User: The target is cyanuric acid amidohydrolase from Bradyrhizobium diazoefficiens.

Target sequence: MRTTSVGVFKIVTKGPGDVSGLMAMIGSGAIDPKSILAVLGKTEGNGGVNDFTREYAVAALCTALAPQLGLSPEEVEQRIAFVMSGGTEGVLSPHITVFTRREVERRPAGLSGKRLSIGMAHTRDFLPEELGRAAQIAETAAAVKAAMADAGIADPADVHFVQIKCPLLTSDRVEAASARGNKTATTSAYGSMAYSRGASALGVAVALGETGSDISDGDVLRRYDLFSKVASTSAGIELMHNVVIVLGNSAASASEFEIGHAVMNDAIDAAAVTSALKCVGLGVAPQAEAGRELVNIFAKAEASPDGSVRGFRHTMLEDTDISSTRHARAAVGGLIAGLAGTGAVYVSGGAEHQGPAGGGPVAVIARLSD

Starting minibinder: MDDFDKMTSEERKLFIQALKYLKKKLEKRLEAMEEFGGDDDDDEEMKAIRNFIQMLKEFLARFEE

Computed backbone of the complex, before any changes:
């Protein structure tokens, strides 16, 4: 059994181009750049199709890391999984979370329980007509199982968060399908983000046994009773495949971190957030005295599609100036920030098939000091 | 831009390199889109990419050697 050590570093940024915190941690030896596997980020912007702040943040990180790795920026981008989630509405604060992984010869004798592990895989490139459809679901399910194996996780119950970067459609991608005589799930670039996120989340659900494997094209964005409790999917223009990052706990991990999760049933589900904190031995607000330290919280946010929260009408879907996704990130972000004691938390929009409709997964990483 | 003037020489070098890398990526994407796209002038995605590339060109021209 392979033994690994996983590191998790939350670094506040002053803007999408700010690499100074990461470079300082590399310079001090706190982060070995050769060990960096993935970076999840909250960036300014609106989270839409043409939100270039995400790509700028990736370009800045790749350029800064290139000399550290002896690689070109392009090679860095191929080696490290970058997932940027646009939008810091309300009290949400820009930051990155850097995940490192090293192999170690053996687990230290004093470590107890399962500890945080990370695994990665990706799918083949999709044809545009496959986005939001059964082929994307099936390929994503296979990639989730491969990422679980890479993490040393066999039991689906040990998986607590699955982050996916997935593609979207542009007009050229729609036309490429049309040139082959095929129709895409939609011709709308923005609308395709929902299809791709939803199919990707259903792939997680299939892989983890949260649903059956017989999901049709027509179920995507329609059968909202089908969902994953741990999927977090974000669409981007820059790729035509899914990148899958599995986070969970493994007995083979020597990490000083642990992860847990719960599922929010709606945007104000404080009990679910509290339950996720409790899974890793934390209460409301930081618990320094408990020998555990909050590192970060990762959540999905969505405006309830039926226009109500617990029987009370909401107006997020009716606002012609501010999209419902931006409202949802602010609302869920405010709730989580109040319970966690910080706005530097990862709250992403677009929760199709990710938790129940209007809700979403919430995962918590804590550092353990023994 | 004012934050750029306060950067060290090394910080400025990395910043300019990042913008050049980003511009290169967007130019490649635009070329691929133009190969398949028909009417370039009305495409919202292509228009946004062209405008952003132009902004990067103008910014880089002020600070390139």
């Amino acid at each position: 059994m392979r033994t690994t050590s996983v590191g998790v570093f939350k670094i506040v940024t002053k803007g999408p181009g700010d690499v100074s915190g990461l470079m300082a941690m590399i310079g001090s030896g706190a982060i070995d750049p050769k060990s960096i596997l993935a970076v999840l980020g909250k960036t300014e912007g609106n989270g839409g199709v043409n939100d270039f702040t995400r790509e700028y943040a990736v370009a800045a990180l790749c350029t800064a890391l290139a000399p550290q790795l002896g690689l070109s920026p392009e090679e860095v981008e191929q080696r490290i999984a970058f997932v940027m989630s646009g939008g810091t509405e309300g009290v949400l604060s820009p930051h990155i979370t850097v995940f490192t992984r090293r192999e170690v010869e053996r687990r230290p004798a004093g470590l107890s329980g399962k500890r945080l592990s990370i695994g990665m895989a990706h799918t083949r490139d999709f044809l545009p007509e496959e986005l939001g459809r059964a082929a994307q679901i099936a390929e994503t399910a296979a990639a989730v199982k491969a990422a679980m194996a890479d993490a040393g996780i066999a039991d689906p119950a040990d998986v607590h968060f699955v982050q996916i970067k997935c593609p979207l459609l542009t007009s050229d991608r729609v036309e490429a399908a049309s040139a082959r005589g095929n129709k895409t799930a939609t011709t709308s670039a923005y609308g395709s983000m929902a299809y791709s996120r939803g199919a990707s989340a259903l792939g997680v659900a299939v892989a983890l046994g949260e649903t059956g494997s017989d999901i049709s094209d027509g179920d995507v964005l329609r059968r909202y009773d089908l969902f994953s409790k741990v999927a977090s999917t974000s669409a981007g223009i820059e790729l035509m495949h899914n990148v899958v990052i599995v986070l969970g706990n493994s007995a083979a991990s020597a990490s000083e971190f642990e992860i847990g999760h719960a599922v929010m049933n709606d945007a104000i589900d404080a009990a679910a957030v509290t339950s996720a904190l409790k899974c890793v031995g934390l209460g409301v607000a930081p618990q320094a005295e408990a020998g555990r330290e909050l590192v970060n919280i990762f959540a999905k946010a969505e405006a309830s599609p039926d226009g109500s929260v617990r029987g009370f009408r909401h107006t997020m879907l009716e606002d012609t100036d501010i999209s419902s996704t931006r409202h949802a990130r602010a609302a869920v972000g405010g709730l989580i920030a109040g319970l966690a004691g910080t706005g530097a938390v990862y709250v992403s929009g677009g929760a199709e098939h990710q938790g129940p409709a209007g809700g979403g997964p919430v995962a918590v990483i804590a550092r353990l000091s023994d | 831009m004012d934050d750029f003037d306060k950067m060290t020489s090394e910080e400025r070098k990395l910043f300019i390199q990042a913008l050049k890398y980003l511009k290169k990526k967007l130019e490649k994407r635009l070329e691929a889109m133009e190969e398949f796209g028909g009417d370039d002038d009305d495409d919202e995605e292509m228009k946004a990419i062209r405008n952003f590339i132009q902004m990067l060109k103008e910014f880089l021209a002020r600070f390139e050697e």

Advisor: All structures and binding outcomes here are computed predictions, not measurements.

User: Binder Phe15 touches target Tyr56, binder Ala48 meets target Asn50 and Phe52, and the two chains' Phe52 residues touch. Does changing Phe15 to Tyr, Ala48 to Phe and Phe52 to Met reduce the binder's affinity?

Advisor: Yes, predicted affinity drops, so the starting design remains the incumbent, the best so far. Tyr15 and Met52 keep their partners, but binder positions 26, 48 and 49 lose target Phe52, while Leu22 gains it. The bulkier Phe48 may disrupt that cluster.

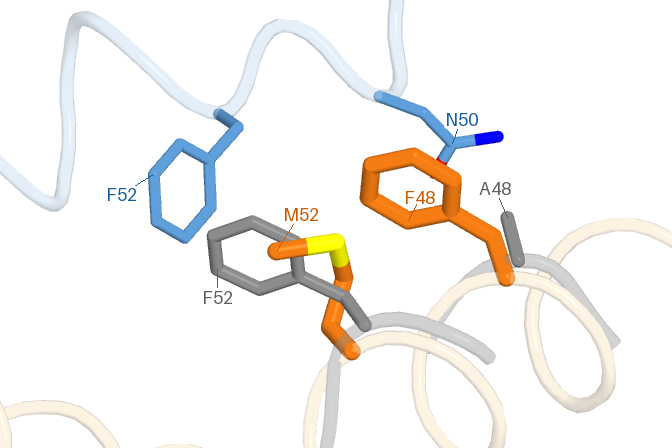
Ala48 to Phe and Phe52 to Met near target Asn50 and Phe52, with old side chains gray, new ones orange and target residues blue. Each close-up shows one of several predicted models, with close polar atoms joined by dashes; the text follows the consensus of the predictions, so the two can differ.

User: Binder Tyr21 rests against target Ala59, Pro73 and Glu74 and hydrogen-bonds to Glu77. Does the Tyr21 to Gly mutant hold on more tightly?

Advisor: Seemingly not; its predicted grip loosens greatly, and no reliable bound arrangement emerges. Glycine removes both ring and hydroxyl, and may also destabilize the first helix.

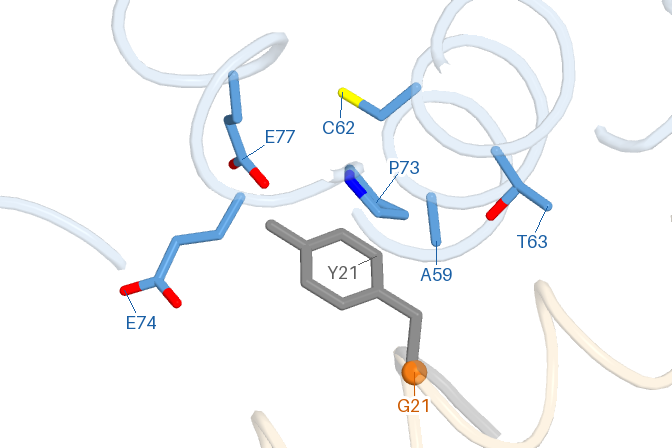
Tyr21 to Gly, overlaid on the earlier pose, near target Ala59, Pro73, Glu74 and Glu77.

User: Binder Leu14 grazes target Thr63 and Ala64. Would Leu14 to Gln be preferred over the incumbent?

Advisor: Yes, it is predicted to bind better and becomes the incumbent. Gln14 contacts target Val19 and Ala64 and hydrogen-bonds to Thr63 and the Ala60 backbone, so its amide probably anchors a formerly loose spot. Binder Tyr21 gains target Cys62 and Thr63, while binder Ala18 loses Thr63.

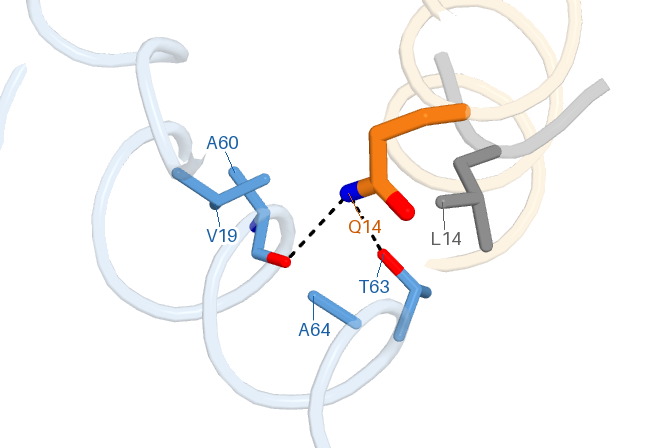
Leu14 to Gln among target Val19, Ala60, Thr63 and Ala64.

User: Binder Lys24 forms a salt bridge with target Glu74, and the Phe52 pair still touches. With Lys24 to Met and Phe52 to Met, how would the binder's affinity compare?

Advisor: Predicted affinity is comparable, so the incumbent stays. The bridge disappears, Met52 keeps target Phe52, and Gln14 adds a hydrogen bond to the target's Ala64 backbone. Losses and gains may cancel.

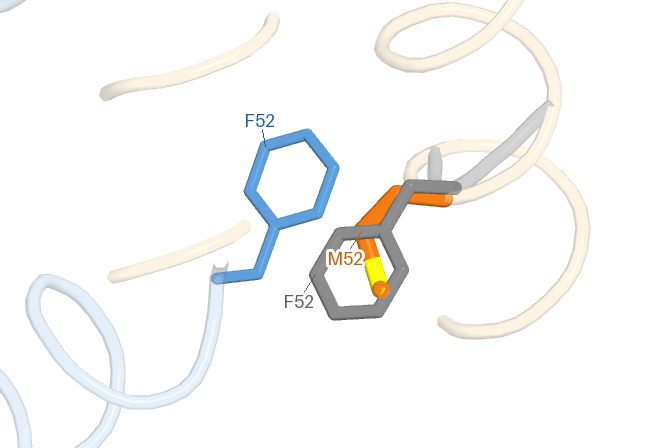
Binder Phe52 to Met beside target Phe52.

User: Binder Phe15 and Leu19 lean on target Tyr56, while Lys28 has no steady partner. Is a mutant with Phe15 to Ala, Leu19 to His and Lys28 to Arg stronger or weaker?

Advisor: Stronger, as modelled, and all three edits carry forward. His19 touches and hydrogen-bonds to target Tyr56, which Ala15 only brushes; Arg28 skims target Glu74. Binder Asp2 also hydrogen-bonds to Tyr56, Ala18 settles against it, and Gln17 reaches target Thr63. Less bulk and a polar partner may suit the tyrosine, though no edit is tested alone.

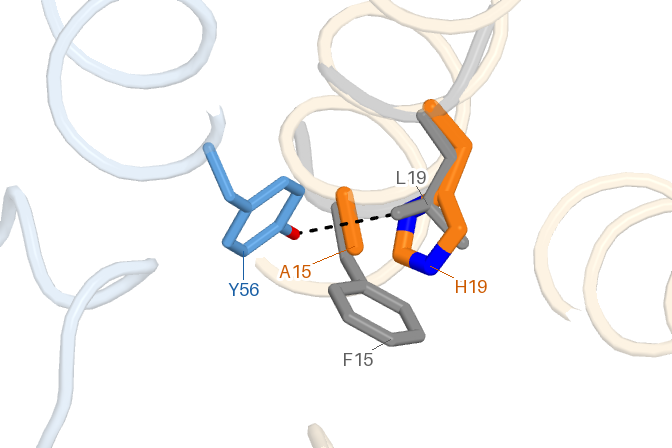
Leu19 to His and Phe15 to Ala around target Tyr56.

User: Binder Ala32 has no lasting target contact, and binder Phe52 meets target Phe52. How does predicted affinity change with Ala32 to Lys and Phe52 to Met?

Advisor: It rises, making this mutant the incumbent. Lys32 finds no partner, Met52 retains target Phe52, and binder Ala48 gains contact with that ring. Flexible methionine may ease packing, but earlier mutants containing it fare worse or no better, so it cannot take sole credit.

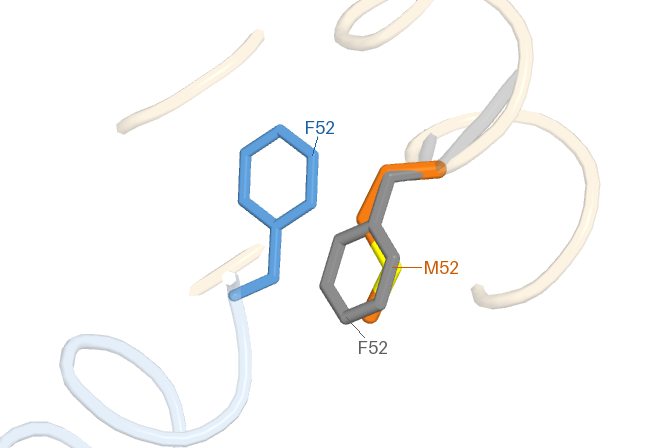
Binder Phe52 to Met against target Phe52.

User: Binder Phe36 touches target Asp172, while Met55 lacks a steady partner. Does combining Phe36 to Val and Met55 to Arg reduce affinity?

Advisor: No, predicted affinity is about the same, and the incumbent stands. Val36 contacts target Asp172 and Ala176, and Arg55 remains unengaged. A ring seems unnecessary at binder position 36.

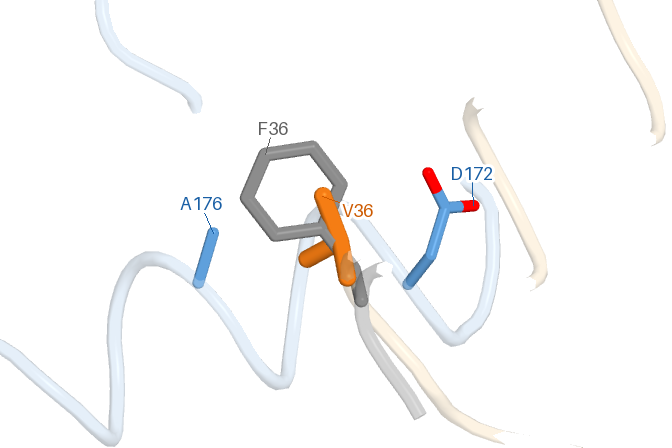
Phe36 to Val beside target Asp172 and Ala176.

User: Binder Leu26 lies against target Phe52. Does the Leu26 to Ser mutant grip more tightly?

Advisor: Seemingly not; its modelled grip loosens. Both Ser26 and binder Ile49 lose target Phe52. Serine is probably too small and polar to support the hydrophobic cluster around that ring.

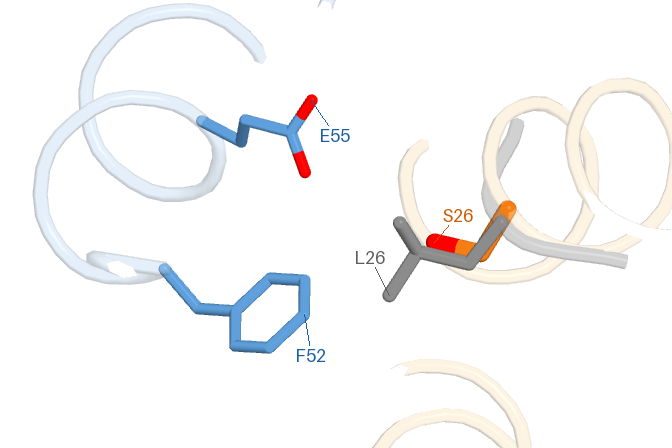
Leu26 to Ser near target Phe52 and Glu55.

User: Binder Lys25 salt-bridges to target Glu77, Phe36 touches target Asp172, and Asp43 hydrogen-bonds to target Ser171. Would a mutant with Lys25 to His, Phe36 to Gln and Asp43 to Thr be preferred?

Advisor: No, the incumbent is predicted to bind far better. His25 hydrogen-bonds to target Glu55 instead, Gln36 makes only glancing contact, and Thr43 touches target Ser171, whose hydrogen bond passes to binder Glu45. Contacts with target Cys62, Thr170 and Ala189 are lost elsewhere. The missing salt bridge is a plausible cause, though not isolated.

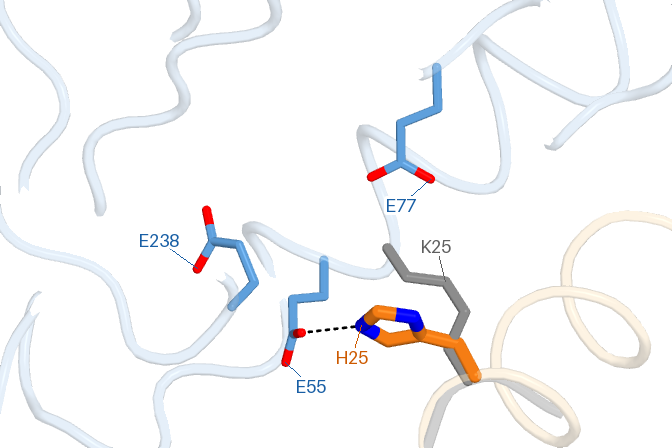
Lys25 to His among target Glu55, Glu77 and Glu238.

User: Imagine only Asp43 to Ser, at the binder loop position bonded to target Ser171. How would affinity compare?

Advisor: Expected affinity is roughly unchanged, so the edit is not kept. Ser43 preserves the hydrogen bond, suggesting that negative charge is dispensable there.

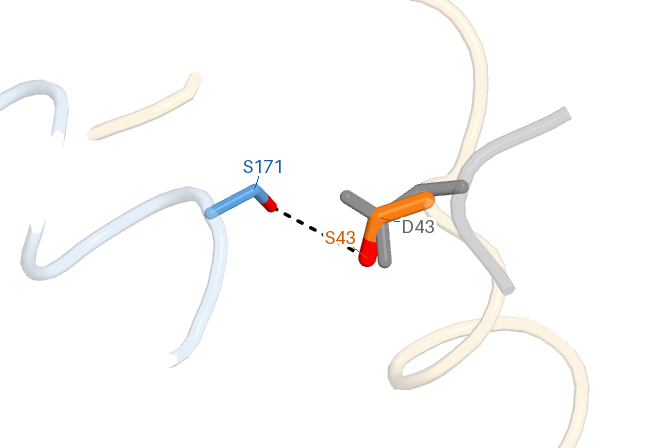
Asp43 to Ser beside target Ser171.

User: Binder Asp2 now has no stable contact, His19 hydrogen-bonds to target Tyr56, and Leu22 touches target Glu55 and Tyr56. Is a mutant with Asp2 to Gly, His19 to Met and Leu22 to Glu stronger or weaker?

Advisor: Far weaker, by prediction. Gly2 stays unengaged, Met19 touches target Tyr56 without the hydrogen bond, and Glu22 keeps its neighbors but brings negative charge beside target Glu55. Repulsion and the lost bond may both contribute.

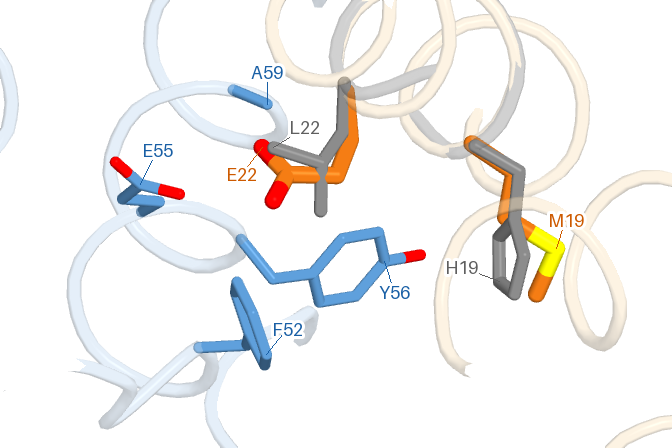
Leu22 to Glu and His19 to Met near target Glu55 and Tyr56.

User: Binder Gly38, in a loop, just brushes target Glu175. What does Gly38 to Arg do to predicted affinity?

Advisor: It holds steady, and the incumbent remains. Arg38 touches target Ser171 and salt-bridges to Glu175, while binder Met1 loses target Tyr56. The bridge may only repay the cost of immobilizing and desolvating arginine.

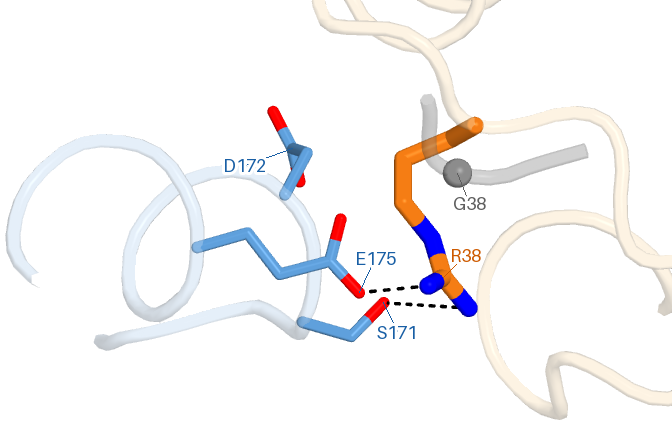
Gly38 to Arg near target Ser171, Asp172 and Glu175.

User: Binder Tyr21 nestles by target Pro73 and bonds to Glu77; Arg29 salt-bridges to target Glu55 and touches Ile237 and Glu238; Met33 meets target Thr170 and Asp172. Do Tyr21 to Leu, Arg29 to Gln and Met33 to Leu together reduce affinity?

Advisor: Yes, predicted affinity falls sharply, and the binder's placement is too uncertain to assign contacts. Losing Tyr21 may suffice, as the glycine mutant suggests, but the other edits could contribute.

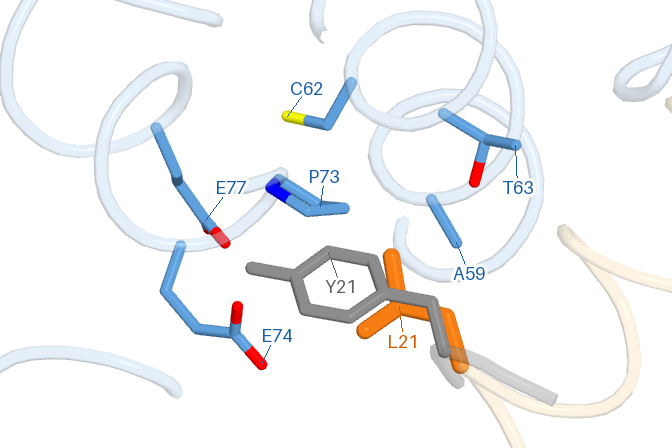
Tyr21 to Leu near target Ala59, Cys62, Thr63, Pro73, Glu74 and Glu77.

User: Binder Leu22 contacts target Glu55 and Tyr56, and Glu45 contacts target Val49, Thr170 and Ala189. Would Leu22 to Tyr with Glu45 to His be preferred?

Advisor: No, the incumbent is expected to bind better. Tyr22 adds target Phe52 and Ala59, His45 touches target Val49 and Ile237 and hydrogen-bonds to Asn50, and Lys25 gains a bridge to target Glu55. However, binder Met1, Tyr21 and Leu26 lose target Tyr56, Cys62 and Phe52, respectively. The larger Tyr22 may displace useful packing.

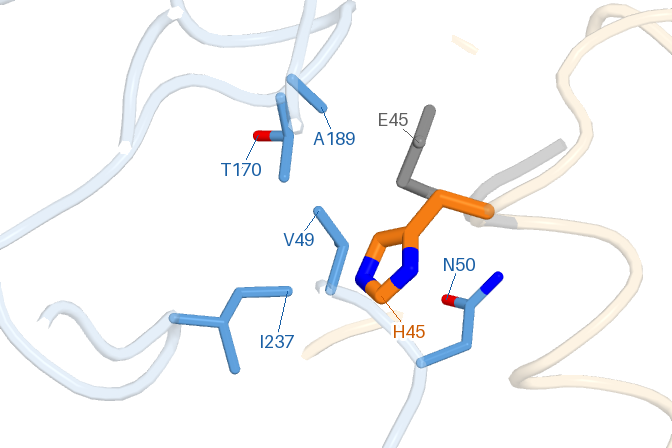
Glu45 to His among target Val49, Asn50, Thr170, Ala189 and Ile237.

User: Which design is best overall, and what does this target want?

Advisor: The best carries Leu14 to Gln, Phe15 to Ala, Leu19 to His, Lys28 to Arg, Ala32 to Lys and Phe52 to Met. It is predicted to bind far better than the start, with a confidently modelled interface.

Final sequence: MDDFDKMTSEERKQAIQAHKYLKKKLERRLEKMEEFGGDDDDDEEMKAIRNMIQMLKEFLARFEE

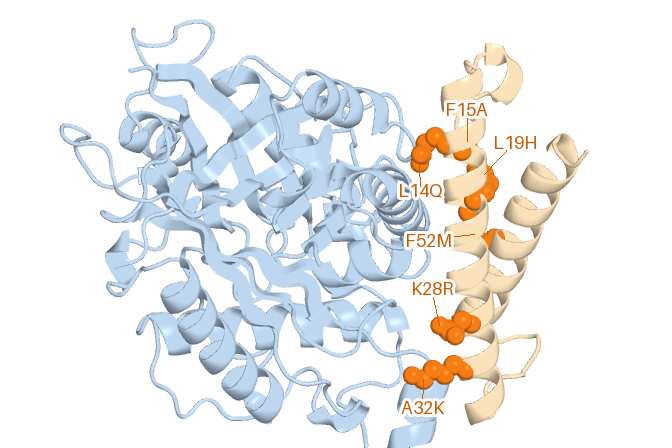
The final complex, with the target pale blue, the binder pale orange and changed side chains as orange spheres.

On the binder's first helix, the predictions favor Tyr21's ring and hydroxyl and a hydrogen-bonding amide at position 14. They also favor hydrophobic cover for target Phe52, supplied by binder Leu26 with Ala48, Ile49 and Met52. Combined edits suggest, less firmly, binder His19 beside target Tyr56, a medium-sized nonpolar residue at 22, and positive side chains at 25 and 29 facing target Glu77 and Glu55.

Binder positions 36, 38 and 43 tolerate some change without predicted gain. The predictions argue against removing Tyr21, making position 26 small and polar and, more tentatively, putting negative charge or extra bulk at 22.